# Minibinder variants against a Pseudomonas DUF4381 domain-containing protein

The target was a DUF4381 domain-containing protein from Pseudomonas.

Target sequence: MPAPEAAAVEIGDWPTWGAFVLAGISLLWQFVNEWRSSKKQKLSYQLSRIESLEAGVAEVRSYAMSYWLQPEQAGARDGIMLIHHLRELSVSASRYESFLWHSVKTDVLQLKVETTGSKFQVADRPQLQPGDPFIKSFMATAADLSRRLKDRKDQLEK

Starting binder: SNREEARRIARKVRSQALEAIEDGDREKYDNIIQASILHERRYRAARAAAGGMPEEELARRIVEDMRRVFRAAGL

The predicted pose of the binder on its target:
């Protein structure tokens, strides 16, 4: 149960607010570390979940590419699918945070920001070309996220 | 001004965070926290990469990015 005084911290006091966030995250991590299950079953489960996240990142990349390379009218379905996969990825990152890394939710939000620019779902938006800096940016963000997921899998298998 | 607009957005987000706490909406509160962290990260990157950009143009881009980040977080 959070203390009422902590809830009054203003966003403009970022260092103080950041300390509050870090304290809360630290407590959650301590609580999650208590229970050991069978090492083989736990590892298999965690690897399966990370592979699902890798697939989710690939879906986001694919739908974002398809959406932005088409005019809005032609890409409307891909825009809806992009939102769906971004939401699923966000839920999964939050759910499995305990065996991923501390900034995983922020890194997924970064991907969401990069794939849904200011012209997202605007009727007269320009159709982009494959070399557009906007596309290169979200492709790089997706690649970085995929690499971190793979690195985490490798780390868990050690 | 862009500085005033940034302060307006920050006050709105603070109000939403207080509302989430009062409502017991942990997910919304966590989303606000993550969006704030991401904005700070992106702000620092933009400041470091600015190199010679007029201060008003940089401020405008930062405010637009702030809107993008909080909008993406559902705020």
């Amino acid at each position: 149960m959070p203390a009422p005084e902590a809830a009054a911290v203003e966003i403009g006091d970022w260092p103080t607010w950041g300390a509050f966030v870090l304290a809360g995250i630290s407590l959650l991590w301590q609580f999650v570390n208590e229970w050991r299950s069978s090492k083989k079953q736990k590892l298999s489960y965690q690897l399966s979940r990370i592979e699902s996240l890798e697939a989710g990142v690939a879906e986001v990349r694919s739908y974002a590419m398809s959406y932005w390379l088409q005019p809005e009218q032609a890409g409307a379905r891909d825009g809806i699918m992009l939102i769906h996969h971004l939401r699923e990825l966000s839920v999964s990152a939050s759910r499995y945070e305990s065996f991923l890394w501390h900034s995983v939710k922020t890194d997924v939000l970064q991907l969401k920001v990069e794939t849904t620019g200011s012209k997202f779902q605007v009727a007269d938006r320009p159709q982009l070309q494959p070399g557009d800096p906007f596309i290169k940016s979200f492709m790089a963000t997706a690649a970085d996220l995929s690499r971190r997921l793979k690195d985490r899998k490798d780390q868990l298998e050690k | 001004s862009n500085r005033e607009e940034a302060r307006r957005i920050a006050r709105k987000v603070r109000s939403q965070a207080l509302e989430a706490i009062e409502d017991g909406d942990r997910e919304k509160y966590d989303n606000i926290i993550q969006a704030s962290i991401l904005h700070e990260r992106r702000y620092r990157a933009a400041r470091a990469a600015a190199g010679g950009m007029p201060e008003e143009e940089l401020a405008r881009r930062i405010v637009e990015d702030m809107r993008r980040v909080f909008r993406a977080a559902g705020l």

All structures and binding changes here were computed predictions, not measurements.

1. A73S ranked about level with the starting design, which remained the baseline. Ala73, in the binder's third helix, had rested against target Leu109, whereas serine only grazed it. A hydroxyl offers little to a leucine side chain, but the replacement was apparently small enough to be tolerated.

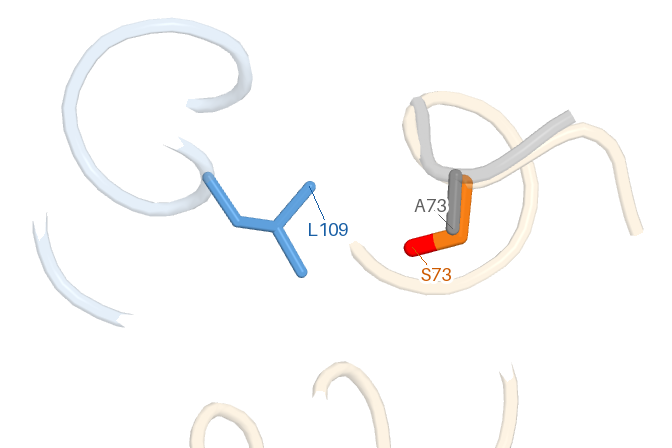
A73S beside target Leu109, with the old side chain in gray, the new one in orange and the target in blue. Dashes in these pictures mark polar contacts in a single prediction; some don't hold up in repeat predictions, and the text doesn't count them.

2. R14A, in the binder's first helix, was predicted to bind far worse. The mutant could not be placed reliably on the target, although Arg14 had made no consistent contact with it. The contacts did not explain the loss.

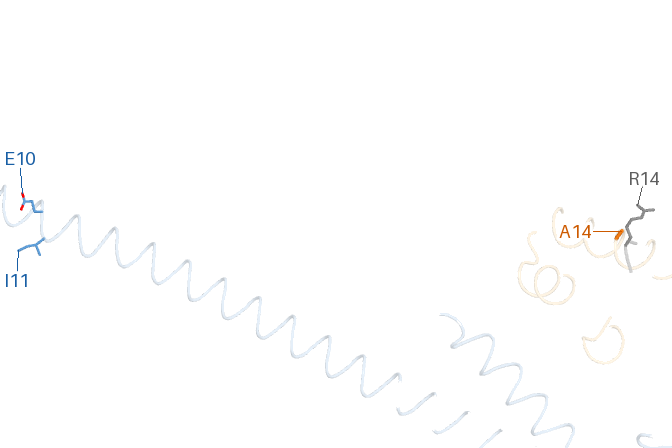
R14A with target Glu10 and Ile11.

3. Removing the same side chain entirely, with R14G, left predicted binding about unchanged. Neither arginine nor glycine engaged the target steadily. Since glycine also lacks a charge, the alanine result was hard to attribute simply to losing one.

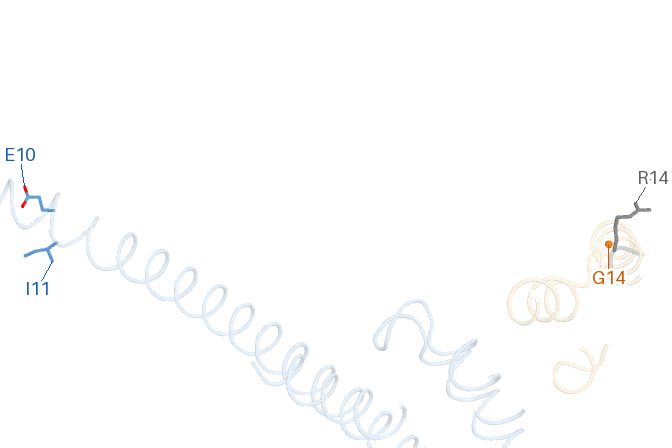
R14G with target Glu10 and Ile11.

4. I37L, in the binder's second helix, gave neither a predicted gain nor a loss. The binder shifted on the target, but leucine, like isoleucine, only brushed target Thr106. So marginal a contact probably did little to distinguish two hydrophobic side chains of equal size.

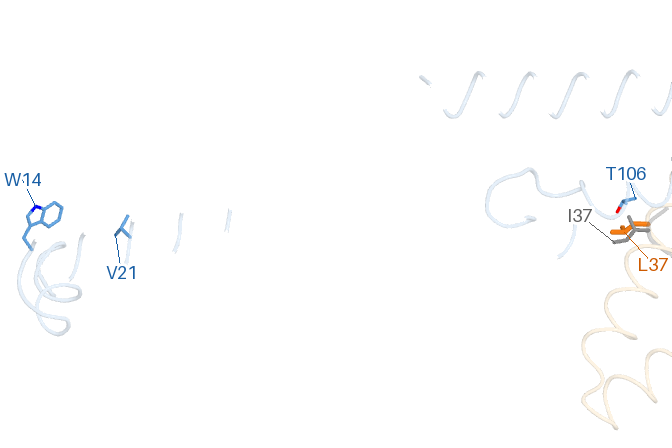
I37L with target Trp14, Val21 and Thr106.

5. The R14I mutant ranked worse than the baseline. Its position on the target became uncertain, though there had been no lasting Arg14 contact to break. Isoleucine is less favorable in a helix than arginine, but that made a poor explanation, since helix-friendly alanine had fared badly and flexible glycine had been tolerated.

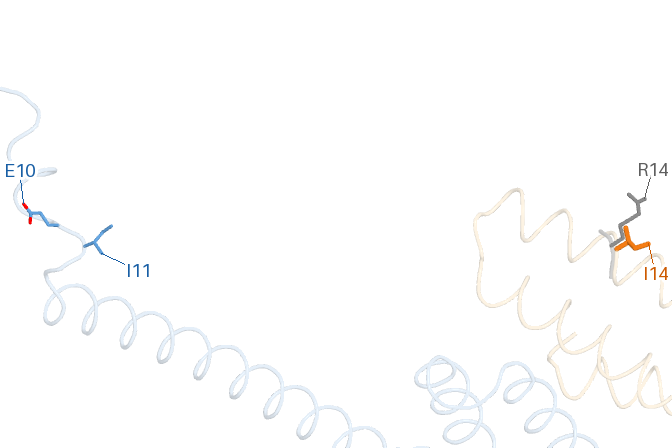
R14I with target Glu10 and Ile11.

6. R41V brought a large predicted loss. Arg41, in the binder's second helix, had formed a salt bridge with target Asp107, and the mutant had no dependable binding mode. Valine is short and uncharged, so the missing charge pair was a likely cause, perhaps compounded by a β-branched residue within the helix.

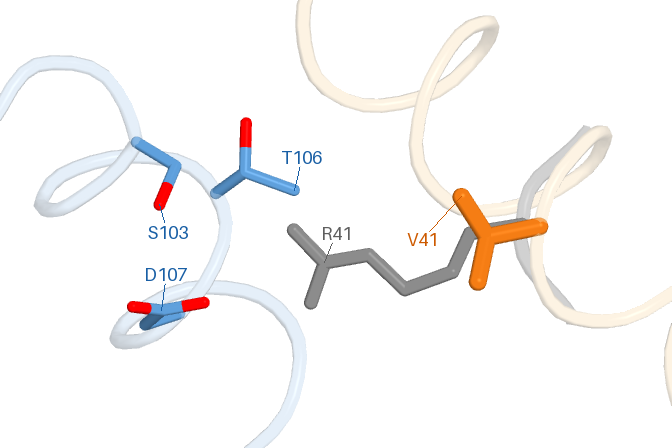
R41V with target Ser103, Thr106 and Asp107.

7. With R14K, the ranking hardly moved. Lysine preserved the positive charge on the binder's first helix and, like arginine, formed no persistent contact with the target. This conservative replacement offered no advantage and was not kept.

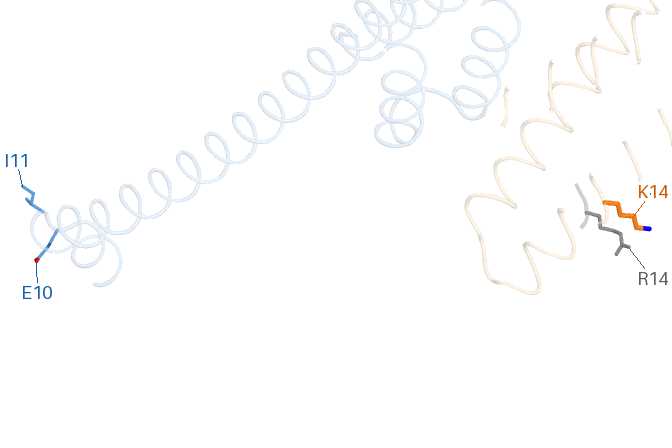
R14K with target Glu10 and Ile11.

8. S36D was predicted to bind about as well as the baseline. Neither residue at this second-helix position held a steady contact with the target. Elsewhere, binder Arg68 lost its hydrogen bond to the backbone of target Val113, which suggested that this bond contributed little.

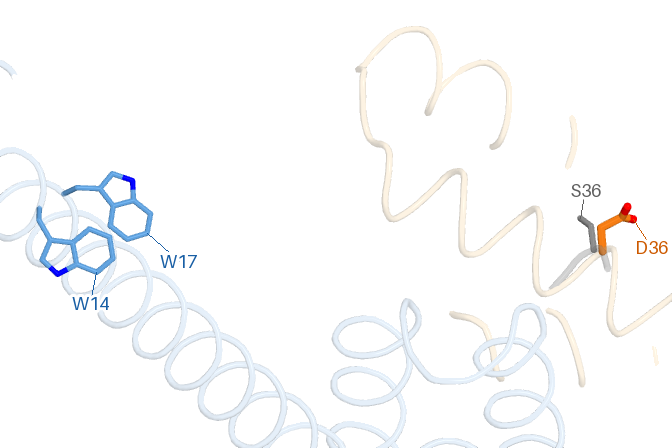
S36D with target Trp14 and Trp17.

9. R42S ranked far worse. From the binder's second helix, Arg42 had made a hydrogen bond to target Gln110 and a salt bridge with target Glu114. With serine, no convincing complex emerged, probably because it has neither the reach nor the charge to serve those partners.

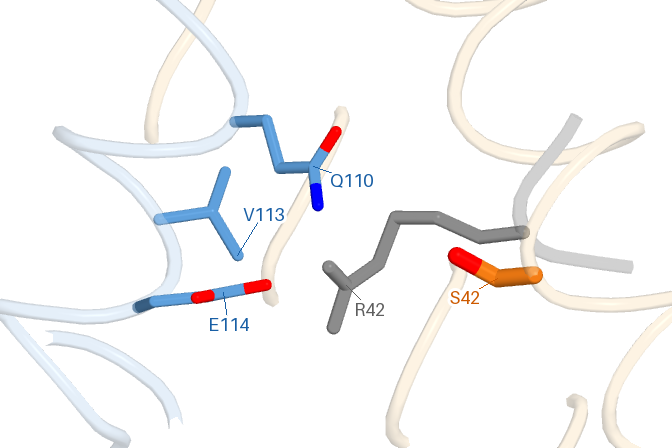
R42S with target Gln110, Val113 and Glu114.

10. R42K also produced a large predicted loss. The binder's placement was again unreliable, even though lysine retained the positive charge. Together with the serine mutant, this suggested that the target's Gln110 and Glu114 patch needed arginine's longer reach or its broad guanidinium group, which can donate hydrogen bonds in several directions.

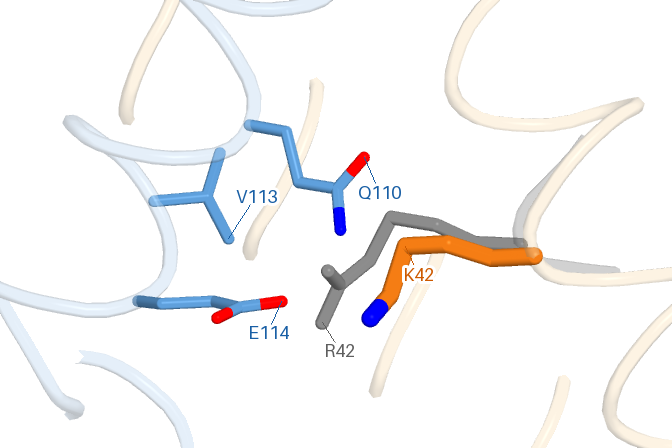
R42K with target Gln110, Val113 and Glu114.

11. R68N was predicted to bind better and became the baseline. Arg68, in the binder's third helix, had lain against target Val113 and hydrogen-bonded to its backbone. In the mutant, the binder moved and Asn68 nestled against Gly117 and Ser118 in a target loop. A compact polar side chain may have fitted these small loop residues better than a long, charged one.

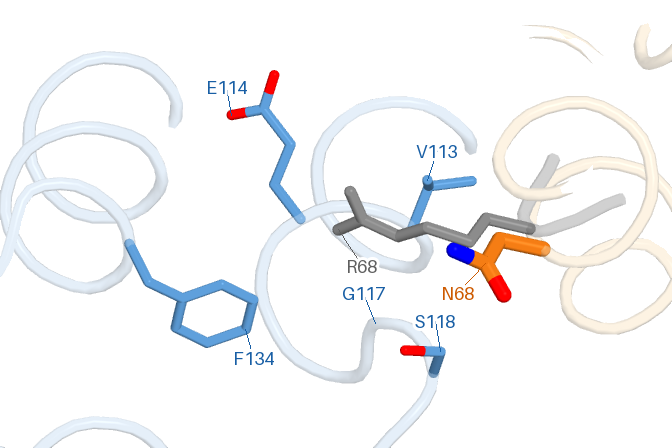
R68N with target Val113, Glu114, Gly117, Ser118 and Phe134.

12. Adding E22R gave a predicted gain, and it was carried forward with R68N. Neither glutamate nor arginine at this first-helix position made a sustained target contact, although the binder settled differently. The charge reversal may have acted through overall electrostatics or the binder's own fold, but no direct contact accounted for the gain.

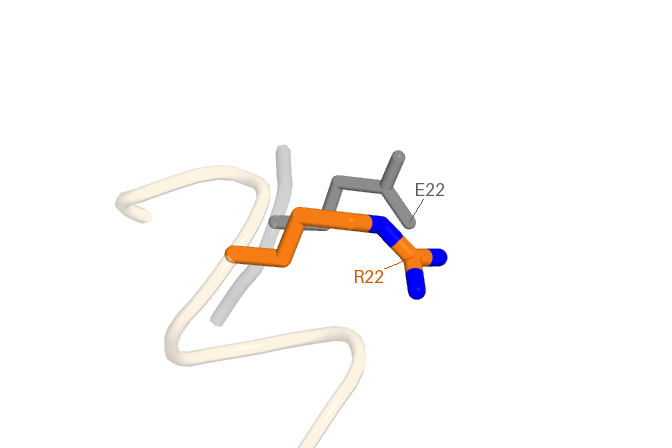
E22R, with no target residue close enough to be drawn.

13. L38F ranked far worse than the new baseline. Leu38, in the binder's second helix, had fitted among target Thr106, Leu109 and Gln110, and with phenylalanine the binder found no well-defined position. The larger, rigid ring was probably a poor match for this part of the target helix, so hydrophobicity alone seemed insufficient.

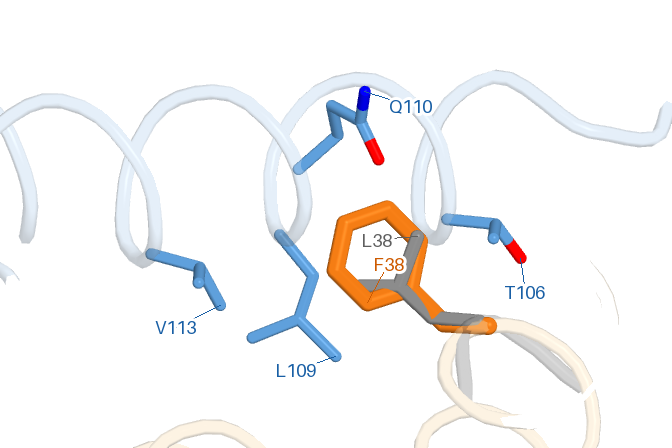
L38F laid onto the baseline's pose, with target Thr106, Leu109, Gln110 and Val113.

14. H39M made no appreciable difference to predicted binding and was not kept. The binder's placement changed, but neither histidine nor methionine engaged the target consistently. Although next to Leu38 in the second helix, this position seemed to contribute little, a reminder that successive helical side chains point in different directions.

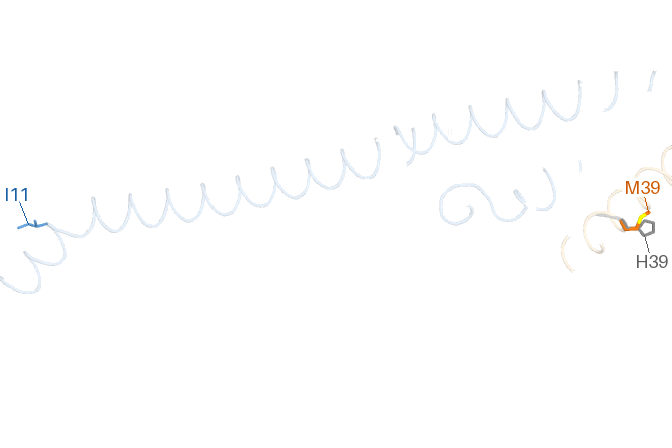
H39M with target Ile11.

15. A predicted loss followed from R3E, near the start of the binder's first helix. The binder shifted, but neither residue had a stable target contact that could explain the result. This charge reversal ran opposite to E22R, as did its outcome, so an electrostatic effect was possible but unproven.

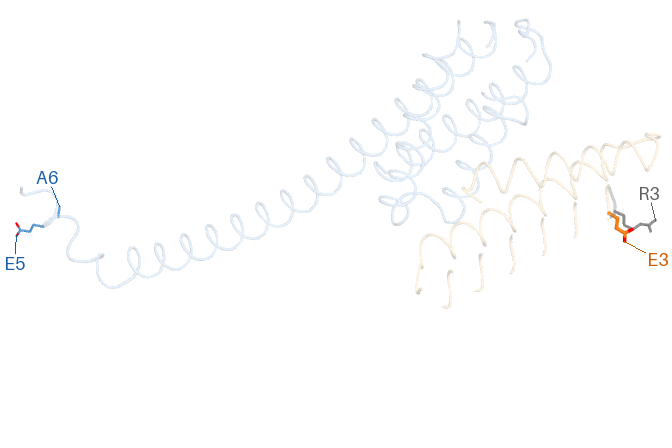
R3E with target Glu5 and Ala6.

16. The R71H mutant was predicted to bind worse. In the baseline, Arg71 of the binder's third helix donated a hydrogen bond to the backbone of target Gly117. Histidine kept no regular contact, the binder moved, and its Asn68 no longer rested against target Ser118. The shorter side chain probably could not reach the loop, loosening the neighboring contact too.

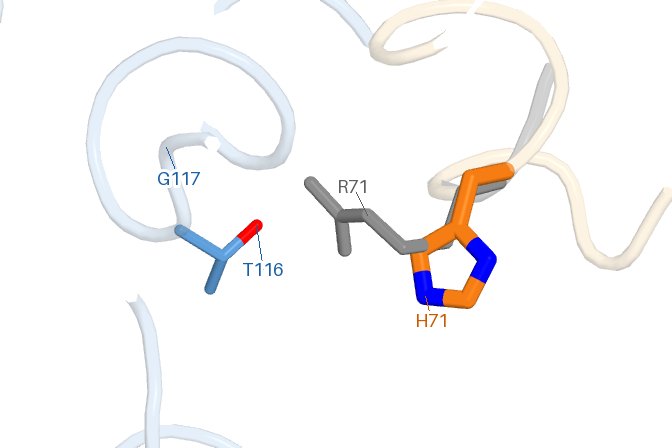
R71H with target Thr116 and Gly117.

17. R14D ranked far worse. No trustworthy arrangement of the complex emerged, although binder Arg14 still had no steady partner on the target. Lysine and glycine had been tolerated here on the earlier baseline, while alanine, isoleucine and now aspartate were not. Neither the contacts nor a simple rule of size or charge explained that pattern.

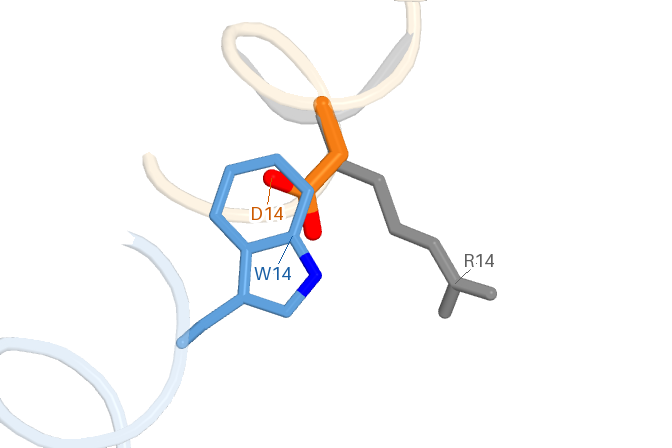
R14D laid onto the baseline's pose, with target Trp14.

18. R71Q led to a large predicted loss. The hydrogen bond from binder Arg71 to the backbone of target Gly117 disappeared, the binder shifted, and glutamine found no lasting contact in its place. Glutamine and histidine can both donate hydrogen bonds, so arginine's length or charge was probably what mattered.

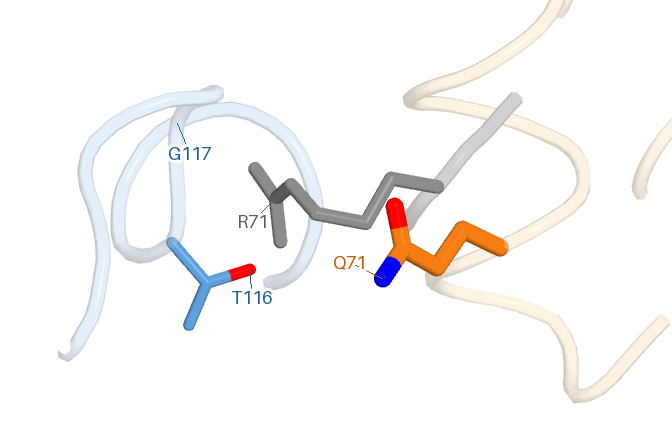
R71Q with target Thr116 and Gly117.

19. A35G ranked better and was kept. Alanine and glycine at this second-helix position both made only glancing contact with target Leu109, while the binder as a whole shifted. Removing the methyl group may have let the helix settle more favorably, despite glycine's usual cost to helix stability, but the local contacts did not establish a cause.

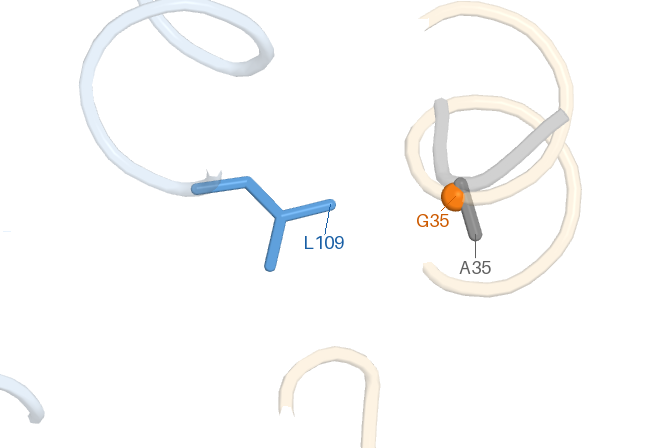
A35G with target Leu109.

The best design overall combined E22R, A35G and R68N. It ranked far better than the start, and its interface was predicted with confidence.

Final binder: SNREEARRIARKVRSQALEAIRDGDREKYDNIIQGSILHERRYRAARAAAGGMPEEELARRIVEDMRNVFRAAGL

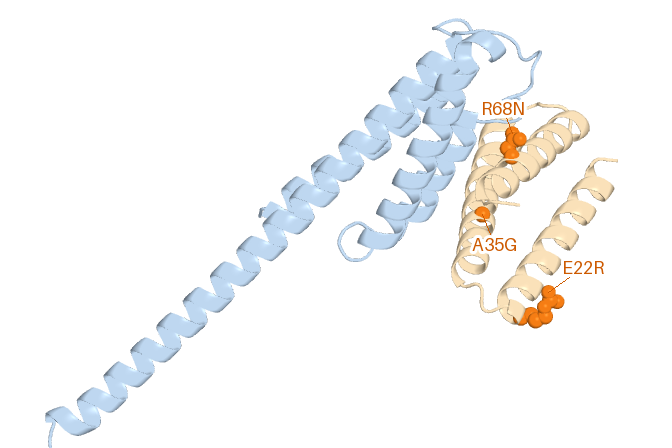
The final complex, with the target in pale blue, the binder in pale orange and the side chains that differ from the start as orange spheres.

The predictions favored a binder whose second and third helices covered the target from Lys105 to Glu114 and reached the loop at Gly117 and Ser118. The center called for small or medium aliphatic side chains: binder Leu38 against target Thr106, Leu109 and Gln110, binder Val69 against target Val113, and binder Ala73 against target Leu109. Binder Ala72 lay against target Lys112 and Val113, with a backbone hydrogen bond to the lysine.

Around that center, the predictions favored complementary polar groups. In the final complex, binder Asp30, Arg41 and Arg42 formed salt bridges with target Lys105, Asp107 and Glu114, respectively. Binder Gln34, Arg41 and Glu64 hydrogen-bonded to target Thr106, Gln110 and Ser118, in that order. Beside the target loop, asparagine was preferred to arginine at binder position 68. Arginine was the best residue tried at position 71, although its bond to target Gly117 was not among the final contacts. Binder Arg22 and Gly35 were also favored, apparently for indirect reasons.

The replacements to avoid, by these predictions, were phenylalanine at binder position 38 and shorter side chains in place of Arg41, Arg42 or Arg71, including even lysine at 42. Glutamate at binder position 3 and alanine, isoleucine or aspartate at 14 also ranked worse, so a residue without a steady target contact was not necessarily free to change.